# Designing a minibinder against a Cytophagales prolyl isomerase

The target was a peptidyl-prolyl cis-trans isomerase from Cytophagales, or possibly one domain of it. Its binding site was a hydrophobic pocket, rich in aromatic side chains and bordered by charged residues.

Target sequence: MVPSTPSAPATGSDTAHLVPQHTRSGVRFVFRERGTGPQAKAGSRVAVRYTGFLPDGHIFDATAASGGPLRFRVGRGEVILGWDELLPLLPAGSRVRAWIPAALAYGTTGVRDPDDESRYLIPPNTELVFELQVLSVR

Starting minibinder, 63 residues: MQEIIEEFREWLRSKKGNYTFKDAYNKYIRLYEEKGKEFVGFSEKFLKALISTIVKDEKEKLQ

Co-folded model of the target and the binder:
Amino acid sequence: MVPSTPSAPATGSDTAHLVPQHTRSGVRFVFRERGTGPQAKAGSRVAVRYTGFLPDGHIFDATAASGGPLRFRVGRGEVILGWDELLPLLPAGSRVRAWIPAALAYGTTGVRDPDDESRYLIPPNTELVFELQVLSVR
Amino acid sequence: MQEIIEEFREWLRSKKGNYTFKDAYNKYIRLYEEKGKEFVGFSEKFLKALISTIVKDEKEKLQ
């Protein structure tokens, strides 16, 4: 396995030159690669791979842990709101880095650490960072 | 997802703490099924963490 440079933007160099775009409700994202395949719309079935990071770079979830890819229908509330807004802008084959406001993710509730409920896996009111790869759109 | 979570919270409140974690987990999954939505396969560990967080939050409100 070859070490990957996109795990965290600690240096900022791997996305610093890219101009962010944003969705209607404020998800910011940059294309690492713009795909050439079909673009999703409401009801489209997509398959994606992802890694989710806290702002400090700590990974809170990834498709590797779930046996991915993740498959779902866009715009149906099957995923966090930020993803439902983002995915219709991403042609199949795209790879993006995205910053999703807490209100479009896990909000004021957050997610507690399953191994220690006095701590949080995702703290309340935390912006999330995702590396997303859209594998297919049908 | 937020819609499902809000419905799930409402169900938890209606039970007034009278449920097991397995009951809550199964209800969360059924909410997706009832709306004709495929369950999105986050890691099972993450999904359990999310459900546990919501359950704990609602139980703390009962006190």

Every structure and binding outcome described here was predicted by computer, and none was measured.

At the start, a binder loop laid Val40 and Phe42 against the target's strands. The binder's third helix ran along the target loop around Val111, while its N-terminus lay beside target Gly77 and Leu81. Each round changed binder residues in the baseline, meaning the best design up to that point.

## Round 1: serine 52 to asparagine, glutamate 60 to glutamine

Predicted binding was essentially unchanged, and the baseline stayed. In the third helix, Asn52 hydrogen-bonded to target Glu117 as serine had, one small polar group standing in for another. Position 60 only grazed target Arg112, charged or not. Binder Lys56 gained a salt bridge to target Glu117 without evident benefit.

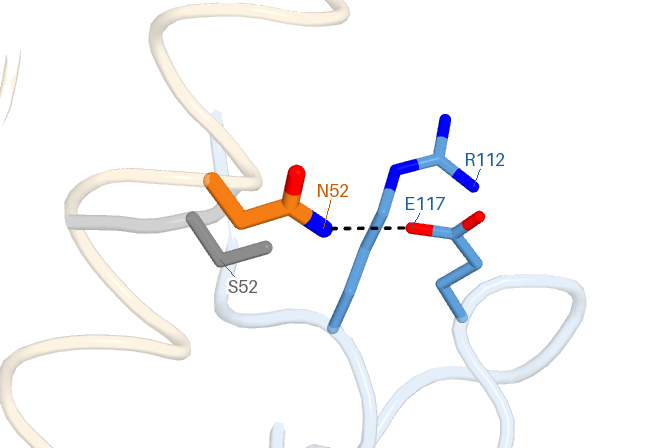
Serine 52 to asparagine, with the old side chain in gray, the new in orange, and target Arg112 and Glu117 in blue. These views use one predicted model apiece and draw its polar contacts as dashes; a bond that most other predictions lack is treated as absent in the text.

## Round 2: methionine 1 to tyrosine, threonine 53 to tyrosine

The two tyrosines greatly underperformed the baseline in silico. Met1 had rested on target Val79 and Ile80, while Thr53 had fitted against target Val111 and hydrogen-bonded to the Arg112 backbone. No reliable binding mode emerged, perhaps because a ring was too bulky at one or both positions.

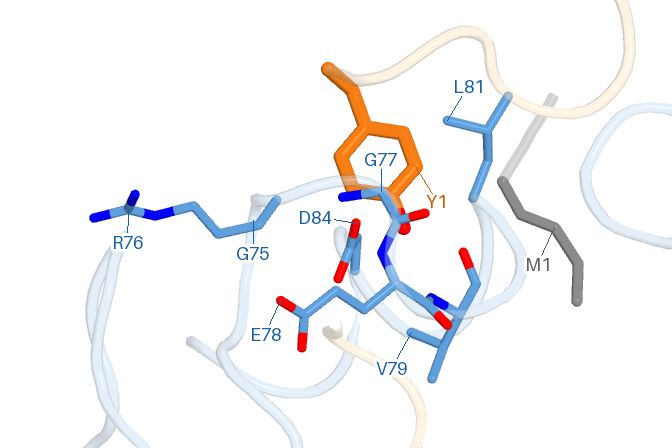
Methionine 1 to tyrosine, overlaid on the earlier pose near target Gly77, Val79 and Leu81.

## Round 3: glutamine 2 to alanine, lysine 37 to tryptophan

This pair was predicted to impair binding. Gln2, in the first helix, and Lys37, in the loop, had hydrogen-bonded to the target backbone at Ala103 and Arg76, respectively. Alanine's side chain could make no such bond, but the variant's placement was too uncertain to show what was lost.

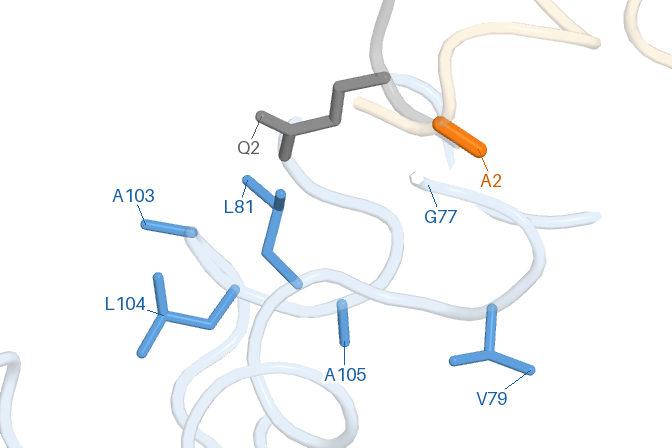
Glutamine 2 to alanine, beside target Leu81 and Ala103.

## Round 4: methionine 1 to arginine, serine 43 to arginine

With the two arginines, predicted binding was much weaker. Met1 had occupied a nonpolar patch, and the loop residue Ser43 had hydrogen-bonded to target Asp61. A long, charged side chain may have suited neither place, although no dependable complex was available to check.

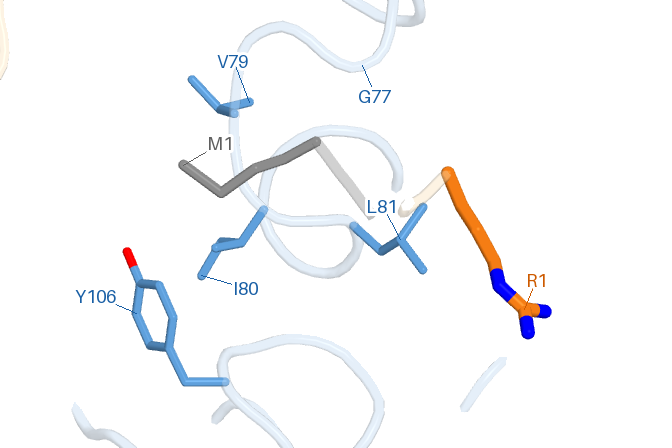
Methionine 1 to arginine, superimposed on the earlier pose near target Val79, Ile80 and Tyr106.

## Round 5: phenylalanine 46 to tyrosine, lysine 61 to alanine

These third-helix changes underperformed in silico, leaving the binder's position unresolved. Phe46 had nestled among target Phe60, Tyr106, Val111, Leu121 and Ile122, whereas Lys61 had no lasting partner. The cost of burying tyrosine's hydroxyl was a plausible cause.

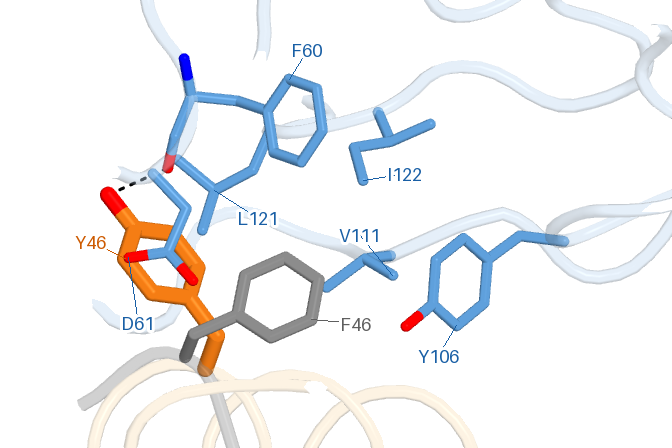
Phenylalanine 46 to tyrosine, among target Phe60, Tyr106, Leu121 and Ile122.

## Round 6: threonine 53 to arginine, glutamate 60 to aspartate

Predicted binding weakened sharply, and the binder found no convincing placement. Glu60 had been peripheral, but Thr53 had sat directly against target Arg112. An arginine there may have brought both crowding and charge repulsion.

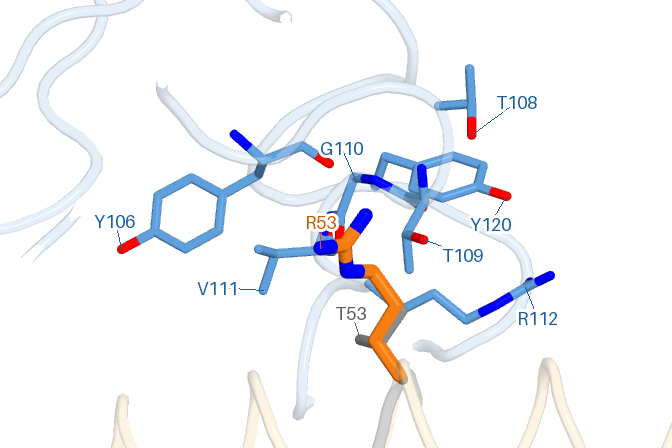
Threonine 53 to arginine, laid over the earlier pose beside target Val111 and Arg112.

## Round 7: isoleucine 29 to lysine, lysine 35 to asparagine

This variant outperformed the starting design in silico and became the baseline. Both positions lay in the second helix, without persistent target contact before or after. Binder Lys56 gained a salt bridge to target Glu117, but that had also appeared in round 1, so the contacts did not explain the gain.

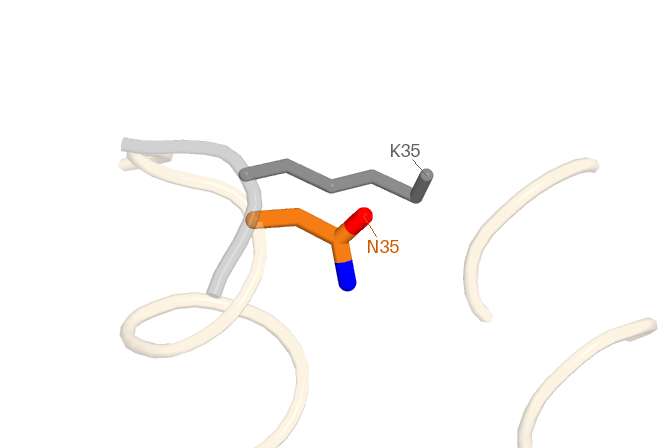
Lysine 35 to asparagine, with no target residue near enough to draw.

## Round 8: lysine 37 to leucine, phenylalanine 46 to leucine

The two leucines were predicted to improve binding, and both were carried forward. Leu37 gave up lysine's hydrogen bond and lay against target Arg76 and Glu78. Leu46 kept contact with target Phe60, Asp61 and Val111 but no longer reached Tyr106, Leu121 or Ile122.

Meanwhile, binder Phe42 gained contact with target Ile80 and Trp83, although binder Met1 and Val40 lost some packing. A smaller residue at 46 may have let Phe42 settle deeper, but neither leucine was tested alone.

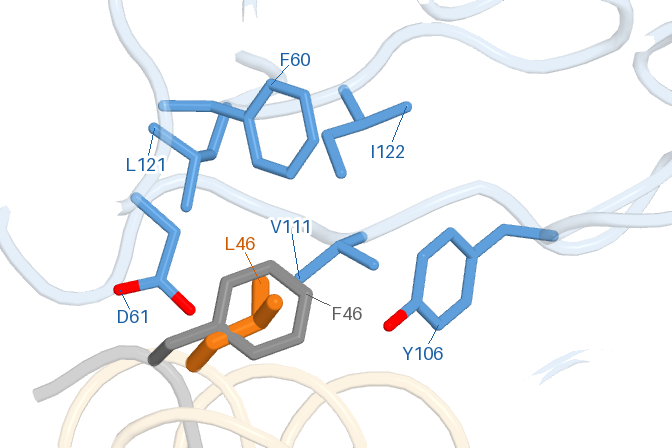
Phenylalanine 46 to leucine, near target Phe60, Asp61, Tyr106 and Val111.

## Round 9: phenylalanine 42 to tryptophan, leucine 46 to phenylalanine

Enlarging both residues made predicted binding far weaker. Phe46 recovered its earlier partners, while Trp42 retained target Tyr50, Leu70 and Trp83 but lost Ile80. A salt bridge from binder Asp57 to target Arg112 also disappeared. The larger rings may have competed for space, so wider contact did not imply a better fit.

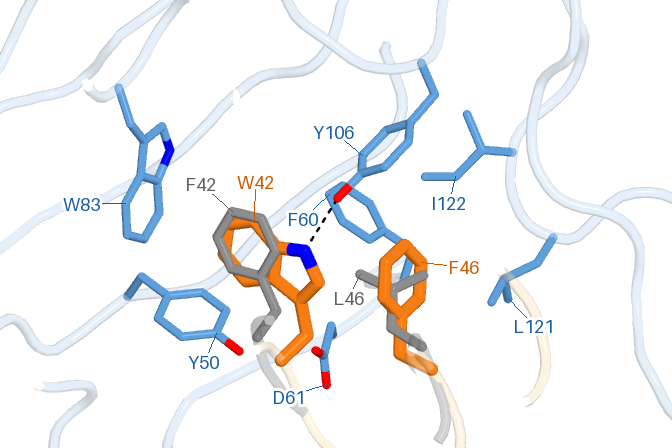
Phenylalanine 42 to tryptophan and leucine 46 to phenylalanine, with target Tyr50, Phe60, Trp83 and Tyr106.

## Round 10: asparagine 35 to tyrosine, leucine 37 to asparagine

The variant underperformed by a wide margin in silico. Tyr35 found no stable partner, where asparagine had brushed target Arg76. Asn37 hydrogen-bonded to that arginine's backbone but lost leucine's packing against it. This suggested that covering the nonpolar part of a charged side chain could be worth more than a polar bond.

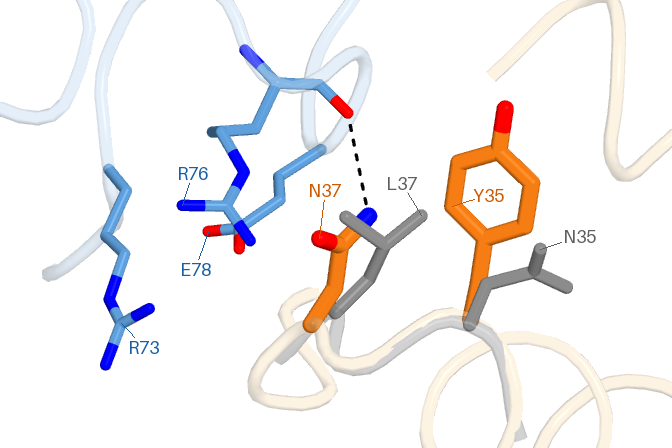
Leucine 37 to asparagine and asparagine 35 to tyrosine, near target Arg73, Arg76 and Glu78.

## Round 11: glutamate 38 to aspartate, glycine 41 to tyrosine

Predicted binding was stronger, and both loop changes entered the baseline. Asp38 kept the salt bridge to target Arg45 and added another to Arg73, despite remaining near the target's negative Glu78. Tyr41, like glycine, only skimmed the target, but the backbone of neighbouring Phe42 gained a hydrogen bond to target Tyr50.

The shorter acid may have fitted better between the arginines, and replacing glycine may have steadied the loop. Their contributions could not be separated.

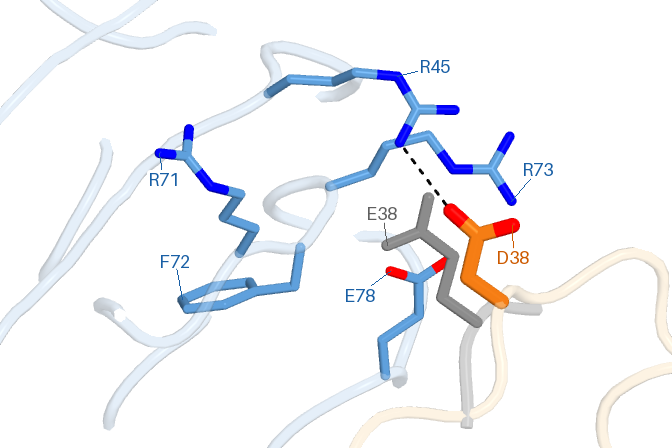
Glutamate 38 to aspartate, with target Arg45, Arg73 and Glu78.

## Round 12: methionine 1 to leucine, glutamine 2 to methionine

These N-terminal changes were predicted to impair binding. Leu1 preserved the backbone hydrogen bond to target Gly77 but exchanged contact with Tyr106 for Val79. Met2 still touched target Leu81 but, lacking an amide, lost the bond to Ala103, a possible source of the decline.

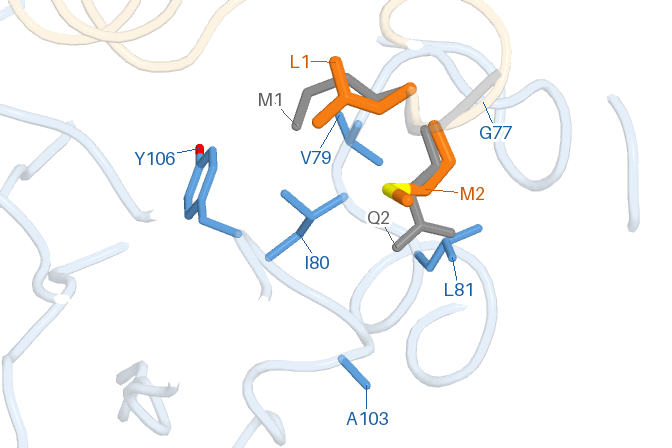
Methionine 1 to leucine and glutamine 2 to methionine, near target Gly77, Leu81 and Ala103.

## Round 13: glutamine 2 to lysine, serine 43 to phenylalanine

This combination fell far below the baseline in predicted binding and gave no trustworthy pose. Ser43 had bonded to target Asp61 through both backbone and side chain. Phenylalanine offered bulk without a hydroxyl, and lysine may have been a poor substitute for glutamine beside target Leu81.

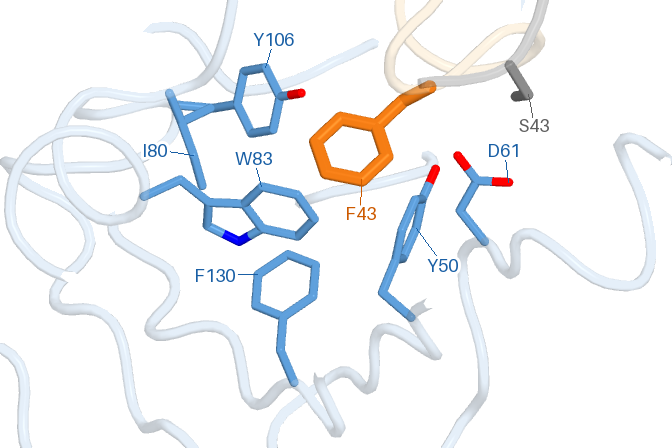
Serine 43 to phenylalanine, with target Tyr50, Asp61 and Trp83.

## Round 14: leucine 37 to lysine, tyrosine 41 to alanine

Predicted binding was weaker. Lys37 regained its hydrogen bond to target Arg76 at the expense of packing there, echoing round 10. Ala41 remained marginal to target Leu70, while binder Gln2 and Phe42 lost contact with target Leu81 and Tyr106, respectively. Either change could have shifted the loop.

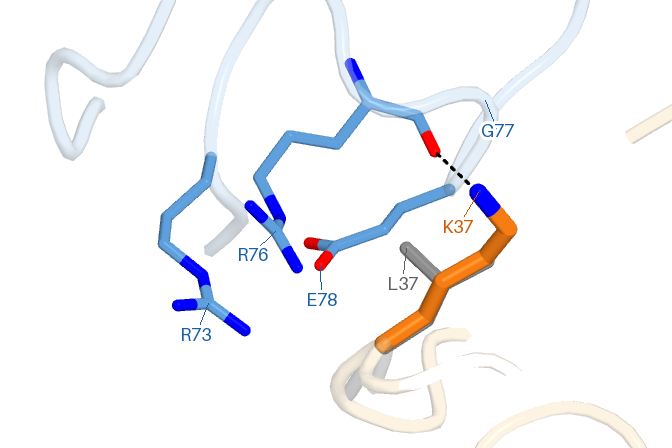
Leucine 37 to lysine, beside target Arg76 and Glu78.

## Round 15: phenylalanine 42 to methionine, alanine 49 to glutamate

The pair was predicted to impair binding severely, and the complex could not be modelled reliably. Phe42 had filled the pocket around target Tyr50 and Trp83, and Ala49, in the third helix, had rested on target Pro114. Losing the ring, pressing a charge against proline, or both may have been responsible.

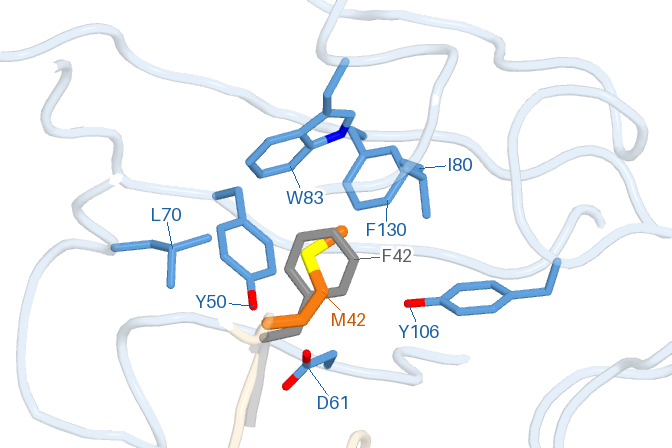
Phenylalanine 42 to methionine, among target Tyr50, Leu70, Ile80 and Trp83.

## Round 16: glutamine 2 to tyrosine, arginine 9 to threonine

These first-helix changes underperformed in silico. Tyr2 replaced the bond to target Ala103 with bonds to the target backbone at Leu81, Leu104 and Ala105. The shorter Thr9 lost arginine's bond to target Thr109, and binder Thr53 slipped off target Val111. Loosening that side may have outweighed the new bonds.

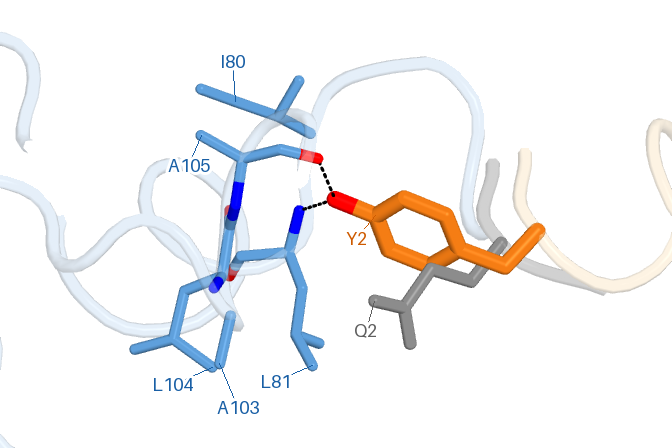
Glutamine 2 to tyrosine, near target Leu81, Leu104 and Ala105.

## Round 17: methionine 1 to leucine, phenylalanine 42 to methionine

Here predicted binding was far weaker. Leu1 kept its backbone bond but lost target Tyr106. Met42 touched target Tyr50, Trp83 and Phe130, yet lost Leu70, Ile80, Tyr106 and the backbone bond to Tyr50. A flexible chain apparently filled the pocket less well than a flat ring, though Leu1 may have contributed.

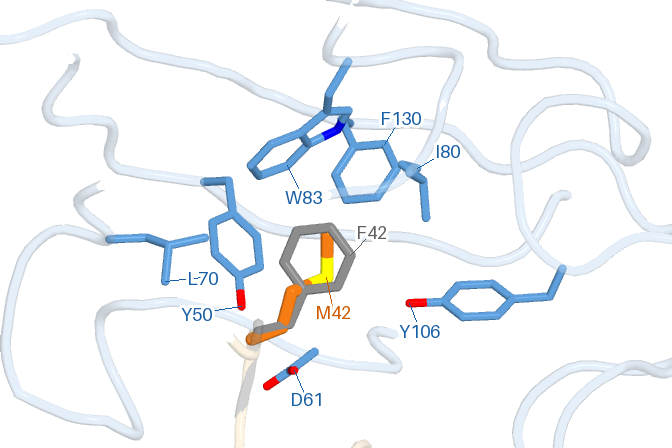
Phenylalanine 42 to methionine, with target Tyr50, Trp83, Tyr106 and Phe130.

## Round 18: tyrosine 41 to glutamate, alanine 49 to leucine

The variant underperformed heavily in silico, with no well-defined binding mode. Tyr41 had hardly engaged the target, whereas Ala49 had met target Pro114 directly. Leucine may have been too large for that gap, although the new charge in the loop could also have mattered.

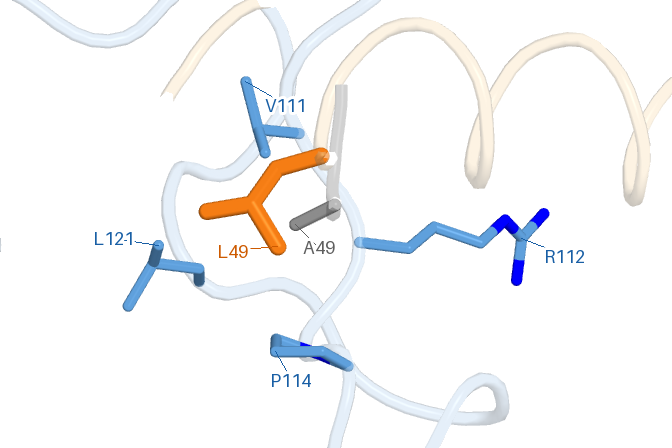
Alanine 49 to leucine, near target Val111, Pro114 and Leu121.

## Round 19: lysine 45 to isoleucine, alanine 49 to glutamate

These third-helix changes were predicted to impair binding greatly, and the pose was again uncertain. Lys45 had only brushed target Leu121. Together with rounds 15 and 18, the result suggested little room beside target Pro114, though position 49 was never changed alone.

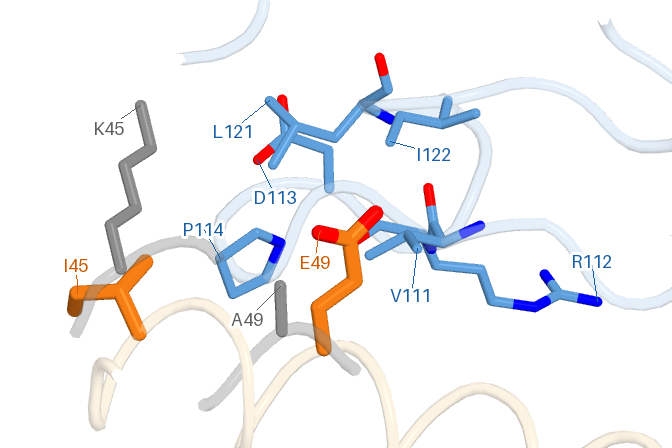
Alanine 49 to glutamate and lysine 45 to isoleucine, overlaid on the earlier pose near target Pro114 and Leu121.

## The best design and what the target wanted

The round 11 design was the best overall and far outperformed the start in silico. It carried Lys29, Asn35, Leu37, Asp38, Tyr41 and Leu46, and its interface was predicted with confidence.

Final sequence: MQEIIEEFREWLRSKKGNYTFKDAYNKYKRLYEENGLDFVYFSEKLLKALISTIVKDEKEKLQ

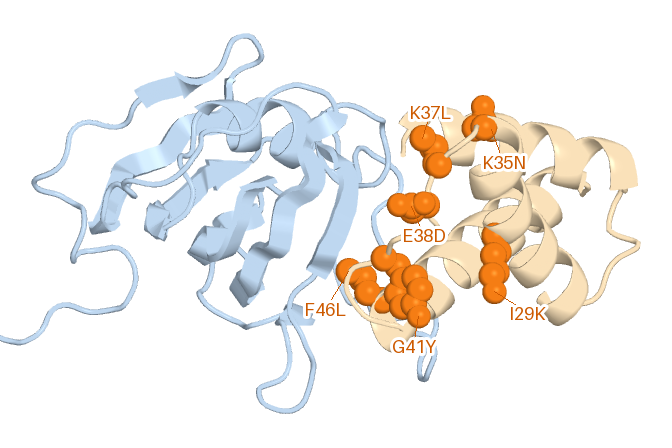
The final complex, with the target pale blue, the binder pale orange, and side chains that differ from the start as orange spheres.

The predictions favored a hydrophobic centre, with binder Phe42 among target Tyr50, Leu70, Ile80, Trp83 and Tyr106, supported by binder Val40, Leu46 and Leu50. In the loop, they favored a nonpolar residue at 37 against target Arg76, a short acid at 38 bridging target Arg45 and Arg73, and a small hydroxyl-bearing residue at 43 for target Asp61.

At the edges, the preferred designs kept compact Ala49 and Thr53 against the target loop from Val111 to Pro114. They also retained Met1, Gln2 and Arg9, hydrogen-bonded to target Gly77, Ala103 and Thr109, respectively.

Because the changes came in pairs, preferences at single positions remained inferences. Within that limit, the predictions argued against bulky or charged residues at binder positions 43, 49 and 53, polar residues at 37, tyrosine at 46, replacements for Met1 or Gln2, and tryptophan or methionine in place of Phe42.